Target, a DUF1893 domain-containing protein from Eubacteriales: MNNDIVTASQYLKDKGYTCVFCREDTMYSSTERGVKPLLDFIENGPNLRGFSAADKIVGKAAALLYVLLGVKEVYAPVMSETALYTLAHNGILPLCDCSVKSIRNRSGTGACPMEETVVDIDEPRQAVIAIQNKLNILKERRDEP

Starting design, a 68-residue minibinder: NVPGETEEEREIKERLIEKQVELMRANGASEEEIRKVVELVRKGKLMEAIKEINRIGREYLQKGLNAQ

Predicted complex (target, then binder):
Amino acid sequence: MNNDIVTASQYLKDKGYTCVFCREDTMYSSTERGVKPLLDFIENGPNLRGFSAADKIVGKAAALLYVLLGVKEVYAPVMSETALYTLAHNGILPLCDCSVKSIRNRSGTGACPMEETVVDIDEPRQAVIAIQNKLNILKERRDEP
Amino acid sequence: NVPGETEEEREIKERLIEKQVELMRANGASEEEIRKVVELVRKGKLMEAIKEINRIGREYLQKGLNAQ
Repeated sequence: MNNDIVTASQYLKDKGYTCVFCREDTMYSSTERGVKPLLDFIENGPNLRGFSAADKIVGKAAALLYVLLGVKEVYAPVMSETALYTLAHNGILPLCDCSVKSIRNRSGTGACPMEETVVDIDEPRQAVIAIQNKLNILKERRDEP
Repeated sequence: NVPGETEEEREIKERLIEKQVELMRANGASEEEIRKVVELVRKGKLMEAIKEINRIGREYLQKGLNAQ
């Protein structure tokens, strides 16, 4: 009788969202890339405790943010093994089509910057701070003339 | 019972079990499938437990997607 994860997963696949949250009649979503929408929901979004979530890809960084959001389950086509562990260890049901050892950067040449940022962080609030700092550094590099 | 396990580690495993059992039941797992996962967690075989959780959950999710 719990169709929330099916609904979230379907919207993710059919509607071009990067993340979707469902609980009964309520849905929230984003098309923004990376972990930014999760940070936005943590800081300024509705209470997502008990929601089912679907995401395009989940590494340890996103997993720690989902712990703070308090969702009950997360589906993604691809999850890292550290994300699976992080979600399960914190009482969130992890679901994926494929697990991988590491999440790669966009060019495929190295590790994802967010995954490097949280490699030694297990406390979700510490992860938020580190991720926000890293995103600011990366934004400054892209905005340079 | 895992040799060398602290009381804190045992409590964490039991809280994990309670939460995962609730979610697995809601997602249609059989009692036998749940028992297997619980046994794996209590033995400290967390990654094996997670792989079973994922296998069972993917079957449920795929059936729901196929029905739509």

The target site includes a helix bearing Val6, Ser9 and Gln10, another bearing Leu84, Tyr85, Ala88 and His89, a loop at Gly91, and strands bearing Glu73, Tyr75 and Leu93 through Cys96. The binder meets it with its first and third helices. All structures and outcomes here come from a prediction model and may not reflect real binding. Each design is made from, and compared with, the best so far, called the incumbent.

## Design 1: position 16

Q: Does changing leucine 16 to phenylalanine affect how the binder binds the target?

A: It seems to: predicted binding weakens, and the starting design stays. Leu16, in the binder's first helix, rests against the target's Ala88 and His89. The variant has no reliable pose, so poor fit of the rigid ring is only a guess.

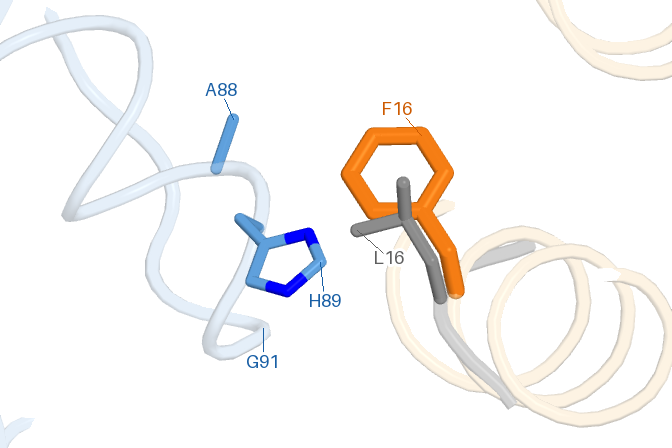
Leucine 16 to phenylalanine, laid onto the earlier pose near Ala88, His89 and Gly91, with the old side chain gray, the new one orange and target residues blue. Throughout, dashed lines are the polar contacts of just the one model drawn; a bond that most other predictions lack is treated as absent in the text.

## Design 2: position 20

Q: How should the glutamine 20 to leucine variant rank against the incumbent?

A: Far above it in predicted binding, so it takes over. This first-helix position trades a hydrogen bond to the backbone of the target's Ile92 for packing against Gly91. The binder's Leu46 also gains the target's His89, and its Met47 gains Tyr85, although its Leu61 leaves Ile5. Glycine leaves the backbone accessible, and covering it with leucine may cost less than stripping water from an amide.

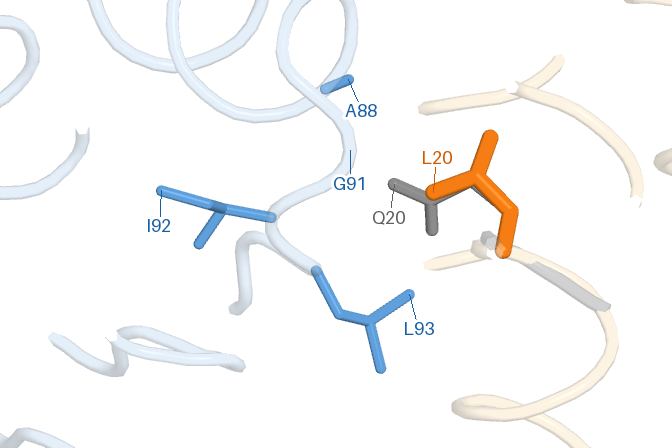
Glutamine 20 to leucine, beside the target's Ala88, Gly91, Ile92 and Leu93.

## Design 3: positions 19 and 54

Q: Briefly, what do lysine 19 to arginine and asparagine 54 to valine do to binding?

A: They are predicted to improve it, and both are carried forward. Arg19 keeps lysine's packing on the target's Gly91 and adds a hydrogen bond to its backbone. In the third helix, Asn54 lay against the target's Leu95 and hydrogen-bonded to the Cys96 backbone; valine simply packs against Cys96. Either edit could account for the gain.

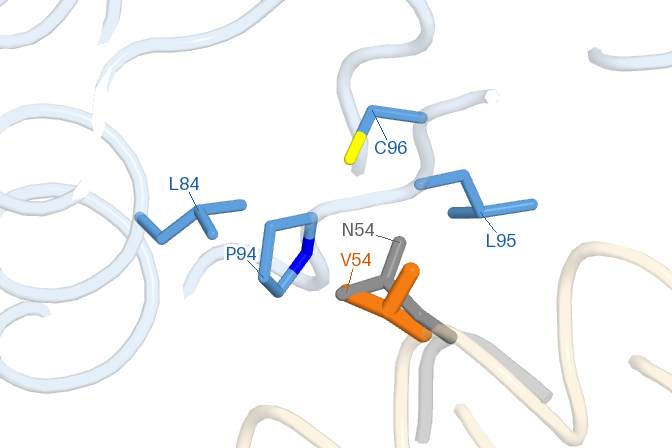
Asparagine 54 to valine, beside the target's Leu84, Pro94, Leu95 and Cys96.

## Design 4: positions 26 and 61

Q: Do alanine 26 to glutamate and leucine 61 to glutamine affect binding?

A: They seem to: modelled binding weakens, and both are dropped. Position 26 has no steady contact before or after. Leu61, in the third helix, touches the target's Val6, Ser9 and Tyr75, whereas glutamine keeps only Tyr75. The pose shifts, and the binder's Arg19 loses the target's Gly91. An amide may suit this largely nonpolar patch poorly, though the pair cannot establish that.

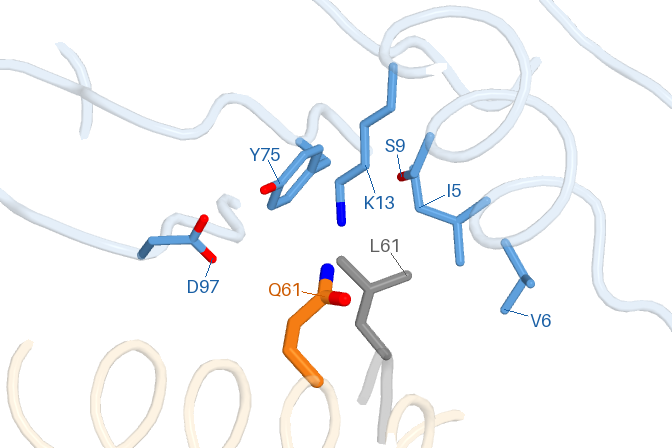
Leucine 61 to glutamine, near the target's Val6, Ser9 and Tyr75.

## Design 5: position 61

Q: Where should the leucine 61 to tyrosine variant rank?

A: Far below the incumbent in predicted binding, so leucine stays. Tyrosine keeps the target's Val6, Ser9 and Tyr75, reaches Leu95, and hydrogen-bonds to Ser9 and Lys13. Meanwhile the binder's Val54 moves from the target's Cys96 to Pro94. The added contacts do not explain the loss; perhaps the ring seats the helix less well.

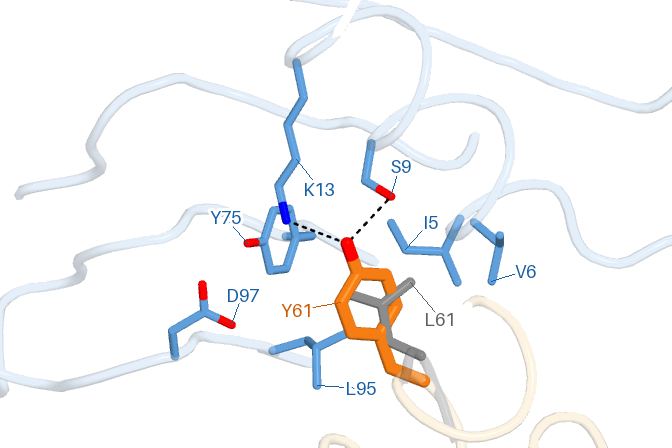
Leucine 61 to tyrosine, among the target's Val6, Ser9, Lys13, Tyr75 and Leu95.

## Design 6: position 26

Q: In short, what does alanine 26 to glutamate do alone?

A: It has essentially no predicted effect and is not kept. Where alanine had no steady contact, Glu26 forms a salt bridge with the target's Lys72 and a backbone-to-backbone hydrogen bond with Asn2. Water may compete for these bonds at the interface's edge. This points to glutamine 61 as the likelier cause of design 4's loss.

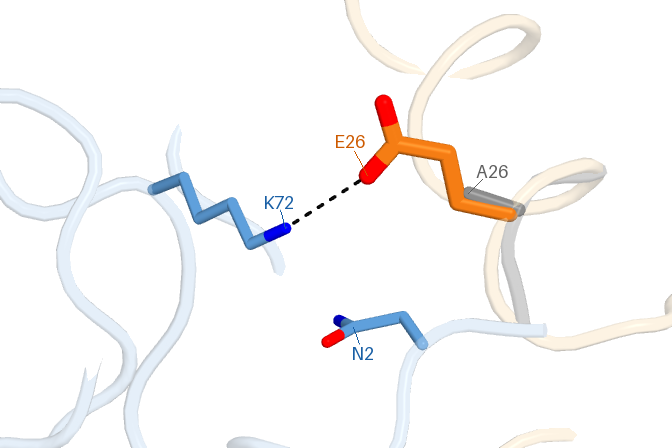
Alanine 26 to glutamate, with the target's Asn2 and Lys72.

## Design 7: positions 47 and 65

Q: Do methionine 47 to leucine and leucine 65 to tyrosine alter binding?

A: They don't appear to in the model, and the incumbent stays. Both sit in the third helix. Leucine takes over methionine's contact with the target's Tyr85. Leu65 lay against the target's Gln10 and Lys13; tyrosine lies against Val6, Ser9 and Gln10, hydrogen-bonding to Ser9. Each replacement preserves some packing, which may be enough.

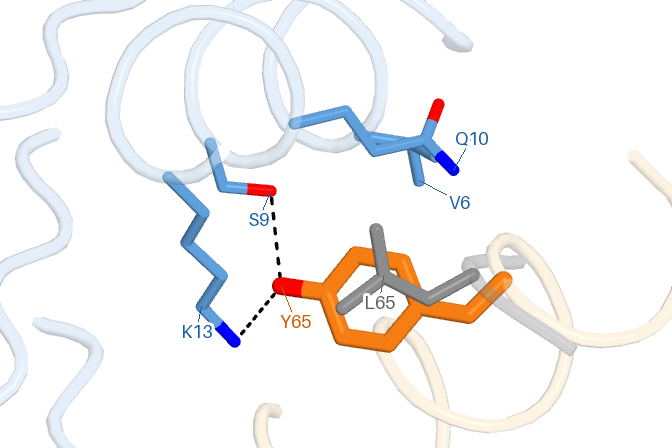
Leucine 65 to tyrosine, beside the target's Val6, Ser9, Gln10 and Lys13.

## Design 8: positions 25 and 54

Q: How should a variant with arginine 25 to glutamate and valine 54 to leucine rank?

A: About level with the incumbent in predicted binding, so neither edit is kept. Position 25 has no steady contact with either charge. Leu54 extends beyond the target's Cys96 to Leu84 and Leu95, but the binder's Arg19 and Leu20 stop packing against Gly91. The gains and losses may offset each other.

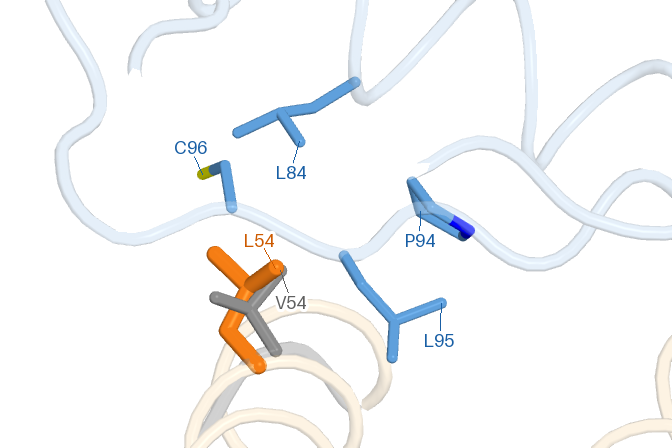
Valine 54 to leucine, near the target's Leu84, Leu95 and Cys96.

## Design 9: positions 27 and 61

Q: Briefly, what do asparagine 27 to tyrosine and leucine 61 to methionine do to binding?

A: They greatly impair it in the prediction, and both are dropped. Tyr27 keeps asparagine's hydrogen bond to the target's Glu73 and packs against Glu73, Leu93 and Leu95. Met61 keeps the target's Val6 and Tyr75, loses Ser9, and adds Ile5 and Leu95. The binder's Leu20 and Val54 lose their respective target partners, Gly91 and Cys96. Crowding around Leu95 is possible, but neither edit can be singled out.

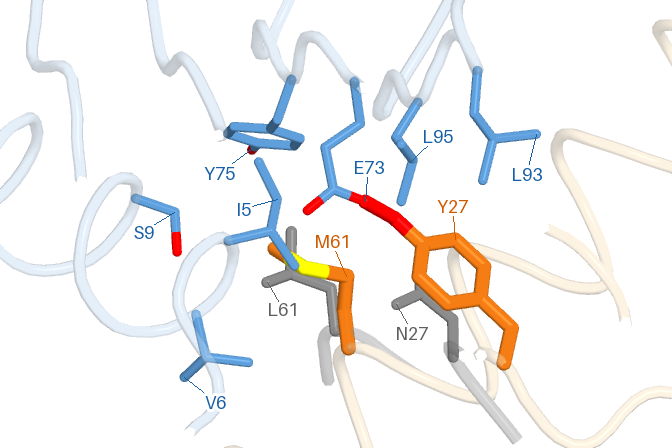
Asparagine 27 to tyrosine and leucine 61 to methionine, near the target's Val6, Glu73, Tyr75, Leu93 and Leu95.

## Design 10: position 27

Q: Does asparagine 27 to valine affect binding?

A: It doesn't appear to: predicted binding is about the same, and asparagine stays. Valine gives up the hydrogen bond to the target's Glu73 and finds no steady partner. Nearby, the binder's Arg19 lets go of the target's Gly91, while its Leu16 moves from His89 to Ala88 and Gly91. The Glu73 bond looks dispensable.

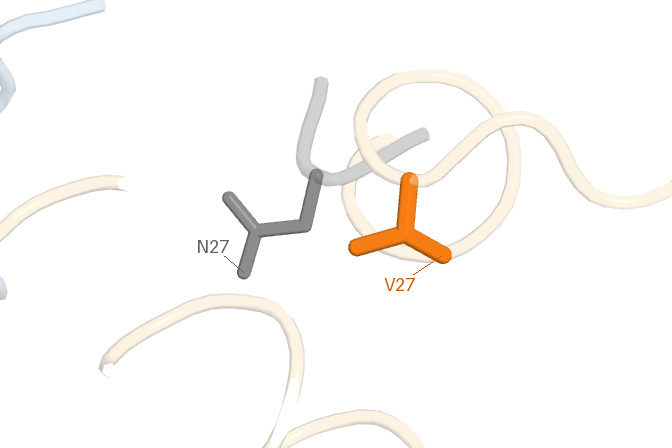
Asparagine 27 to valine, with the old binder laid onto the new pose and no target residue close enough to draw.

## Design 11: positions 26 and 57

Q: Where should a variant with alanine 26 to leucine and glycine 57 to isoleucine rank?

A: Far below the incumbent in modelled binding, and both edits are discarded. Position 26 still lacks a steady partner. Gly57, in the third helix, only grazes the target's Leu95, while isoleucine presses against Leu93 and Leu95. The pose shifts, and the binder's Arg19 and Leu20 lose their packing on the target's Gly91. A branched side chain may act as a wedge where glycine allowed close approach.

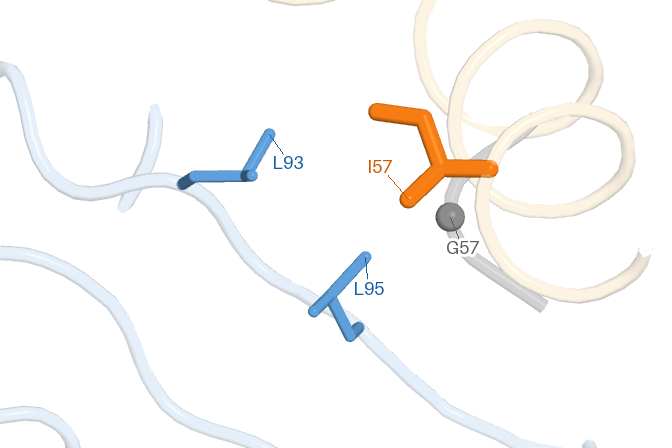
Glycine 57 to isoleucine, against the target's Leu93 and Leu95.

## Design 12: positions 41 and 54

Q: In short, what do valine 41 to isoleucine and valine 54 to glutamine do to binding?

A: They have little predicted effect, and the incumbent stands. Position 41, in the second helix, makes no steady target contact either way. Gln54 exchanges packing on the target's Cys96 for packing on Leu95 and hydrogen bonds to the Pro94 and Cys96 backbone. This stretch offers both nonpolar surface and backbone partners, which may explain its tolerance.

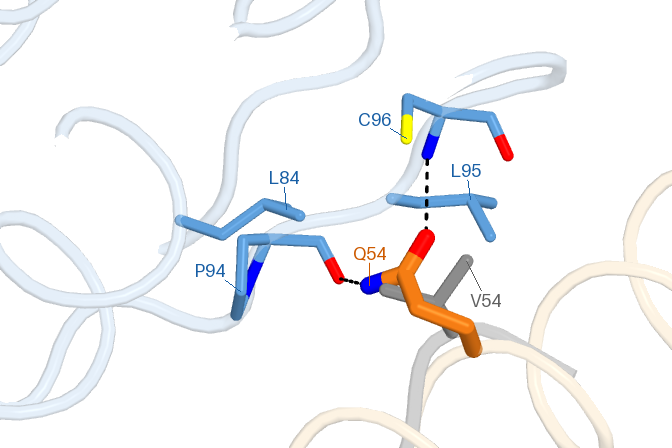
Valine 54 to glutamine, beside the target's Pro94, Leu95 and Cys96.

## Design 13: position 63

Q: Does lysine 63 to arginine change how the binder binds?

A: It doesn't appear to in the prediction, so lysine stays. Neither side chain at this third-helix position steadily touches the target, and the charge is preserved. A new hydrogen bond from the binder's Asn27 to the target's Asn2 brings no evident benefit.

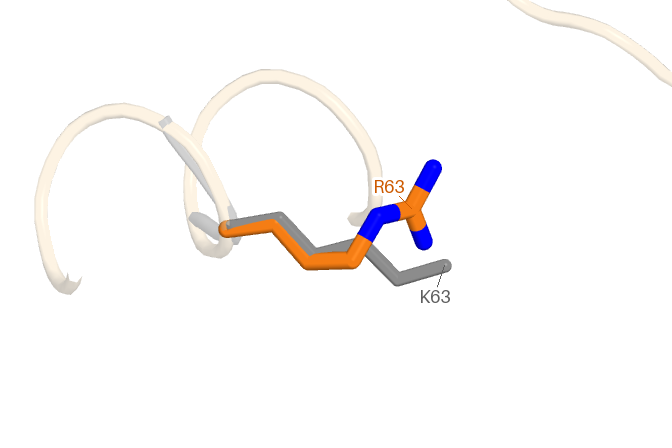
Lysine 63 to arginine, with no target residue close enough to draw.

## Design 14: positions 16 and 58

Q: How should a variant with leucine 16 to tyrosine and arginine 58 to valine rank?

A: Below the incumbent in predicted binding, so neither edit survives. Tyrosine keeps leucine's contact with the target's His89. Arg58, in the third helix, hydrogen-bonds to the backbone of the target's Cys96 and Asp97; valine cannot, and packs against Leu95 and Cys96 instead. Those lost bonds could matter, as could the ring at 16, given design 1.

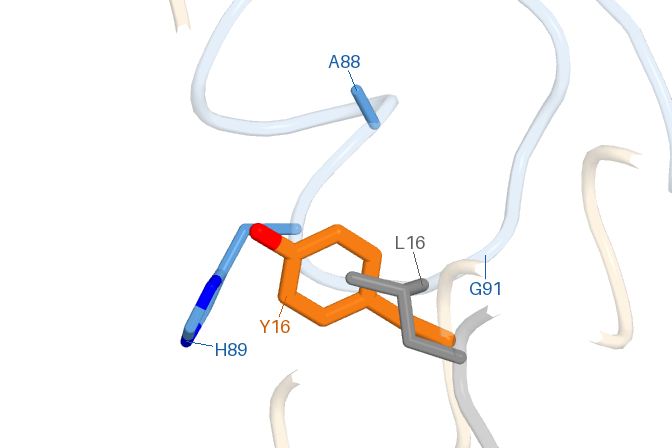
Leucine 16 to tyrosine, near the target's Ala88, His89 and Gly91.

## Design 15: position 26

Q: Briefly, what does alanine 26 to leucine do alone?

A: It has no clear effect on predicted binding and is not kept. Leucine reaches the target's Lys72, which alanine did not, but this peripheral contact seems worth little. That makes isoleucine 57 the probable source of design 11's large loss.

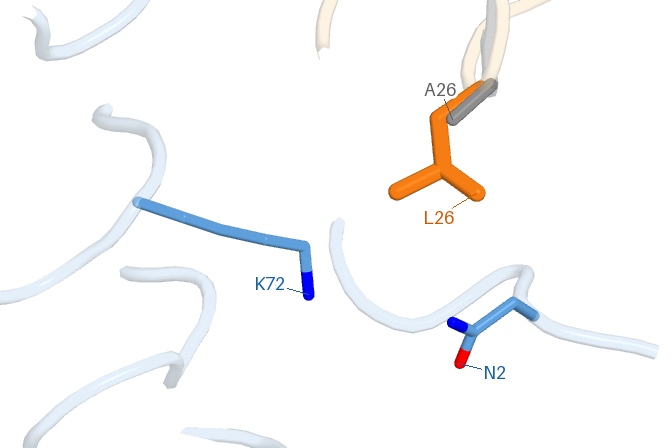
Alanine 26 to leucine, near the target's Asn2 and Lys72.

## Design 16: positions 53 and 65

Q: Do isoleucine 53 to phenylalanine and leucine 65 to lysine affect binding?

A: They seem to: predicted binding weakens sharply, and the incumbent stays. Ile53, in the third helix, rests on the target's Leu93; phenylalanine also reaches Leu95. Lys65 loses leucine's contacts with the target's Gln10 and Lys13. The pose shifts, and the binder's Arg19 and Leu20 no longer pack against the target's Gly91. The ring may be too bulky, or the new lysine may be repelled by the target's Lys13.

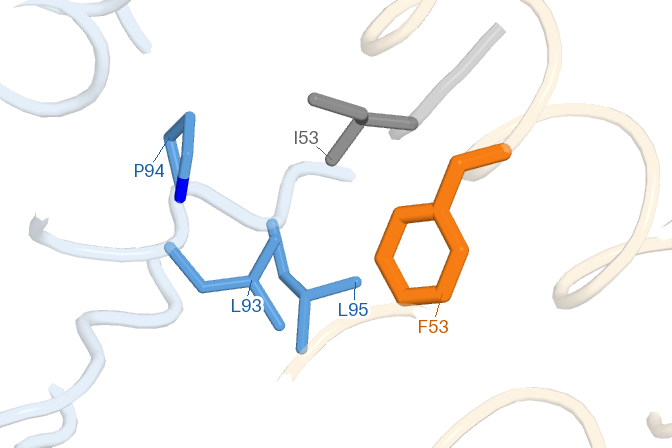
Isoleucine 53 to phenylalanine, beside the target's Leu93, Pro94 and Leu95.

## Design 17: positions 20 and 61

Q: Where should a variant with leucine 20 to asparagine and leucine 61 to valine rank?

A: Far below the incumbent in computed binding, so both leucines stay. Asn20 leaves the target's Gly91, packs against Leu93 and hydrogen-bonds to the Ala88 and Leu93 backbone. The shorter Val61 keeps the target's Tyr75 but loses Val6 and Ser9. Either could be costly: an amide at 20 fared worse before, as did every other design replacing Leu61.

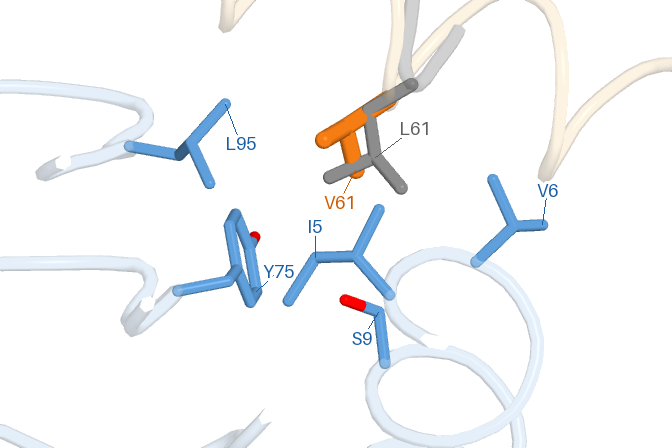
Leucine 61 to valine, near the target's Val6, Ser9 and Tyr75.

## Design 18: position 25

Q: In short, what does arginine 25 to leucine do to binding?

A: It has little predicted effect, and arginine stays. Neither residue steadily contacts the target. The binder's Arg19 and Leu20 stop packing on the target's Gly91, while its Leu16 moves there from His89, so the first helix seems able to rearrange somewhat without penalty.

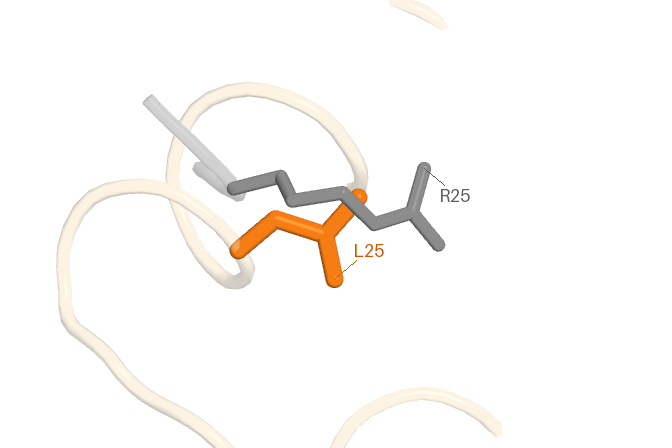
Arginine 25 to leucine, with the old binder laid onto the new pose and no target residue close enough to draw.

## What this target wants

The best overall is design 3: NVPGETEEEREIKERLIERLVELMRANGASEEEIRKVVELVRKGKLMEAIKEIVRIGREYLQKGLNAQ

It carries lysine 19 to arginine, glutamine 20 to leucine and asparagine 54 to valine. Its predicted binding is far better than the starting design's, and its interface is modelled with confidence.

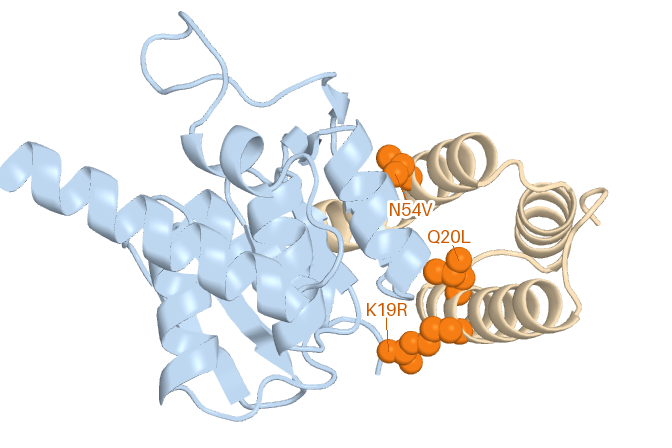
The final complex, with the target pale blue, the binder pale orange and the side chains that differ from the start as orange spheres.

The predictions favor medium-sized aliphatic side chains on the binder's first and third helices. The clearest preferences are leucine at 20, against the target's Gly91, and leucine at 61, against Val6, Ser9 and Tyr75. The binder's Leu16, Leu46, Met47 and Ile50 cover the target's helix from Leu84 to His89, and its Leu23 and Ile53 cover Leu93. The binder's Arg19 and Arg58 bond to target backbone, though neither is tested alone.

Binder position 54 appears to accept valine, leucine or glutamine, and 65 leucine or tyrosine. The single edits at 25, 26 and 63 make little difference, as does losing the hydrogen bond at 27.

The predictions favor keeping glycine at 57 and avoiding aromatic rings at 16 and 61. Less certainly, because the edits came in pairs, they disfavor rings at 27 and 53 and lysine at 65. Extra contacts, especially from bulky side chains reaching the target's Leu95, are no assurance of better predicted binding.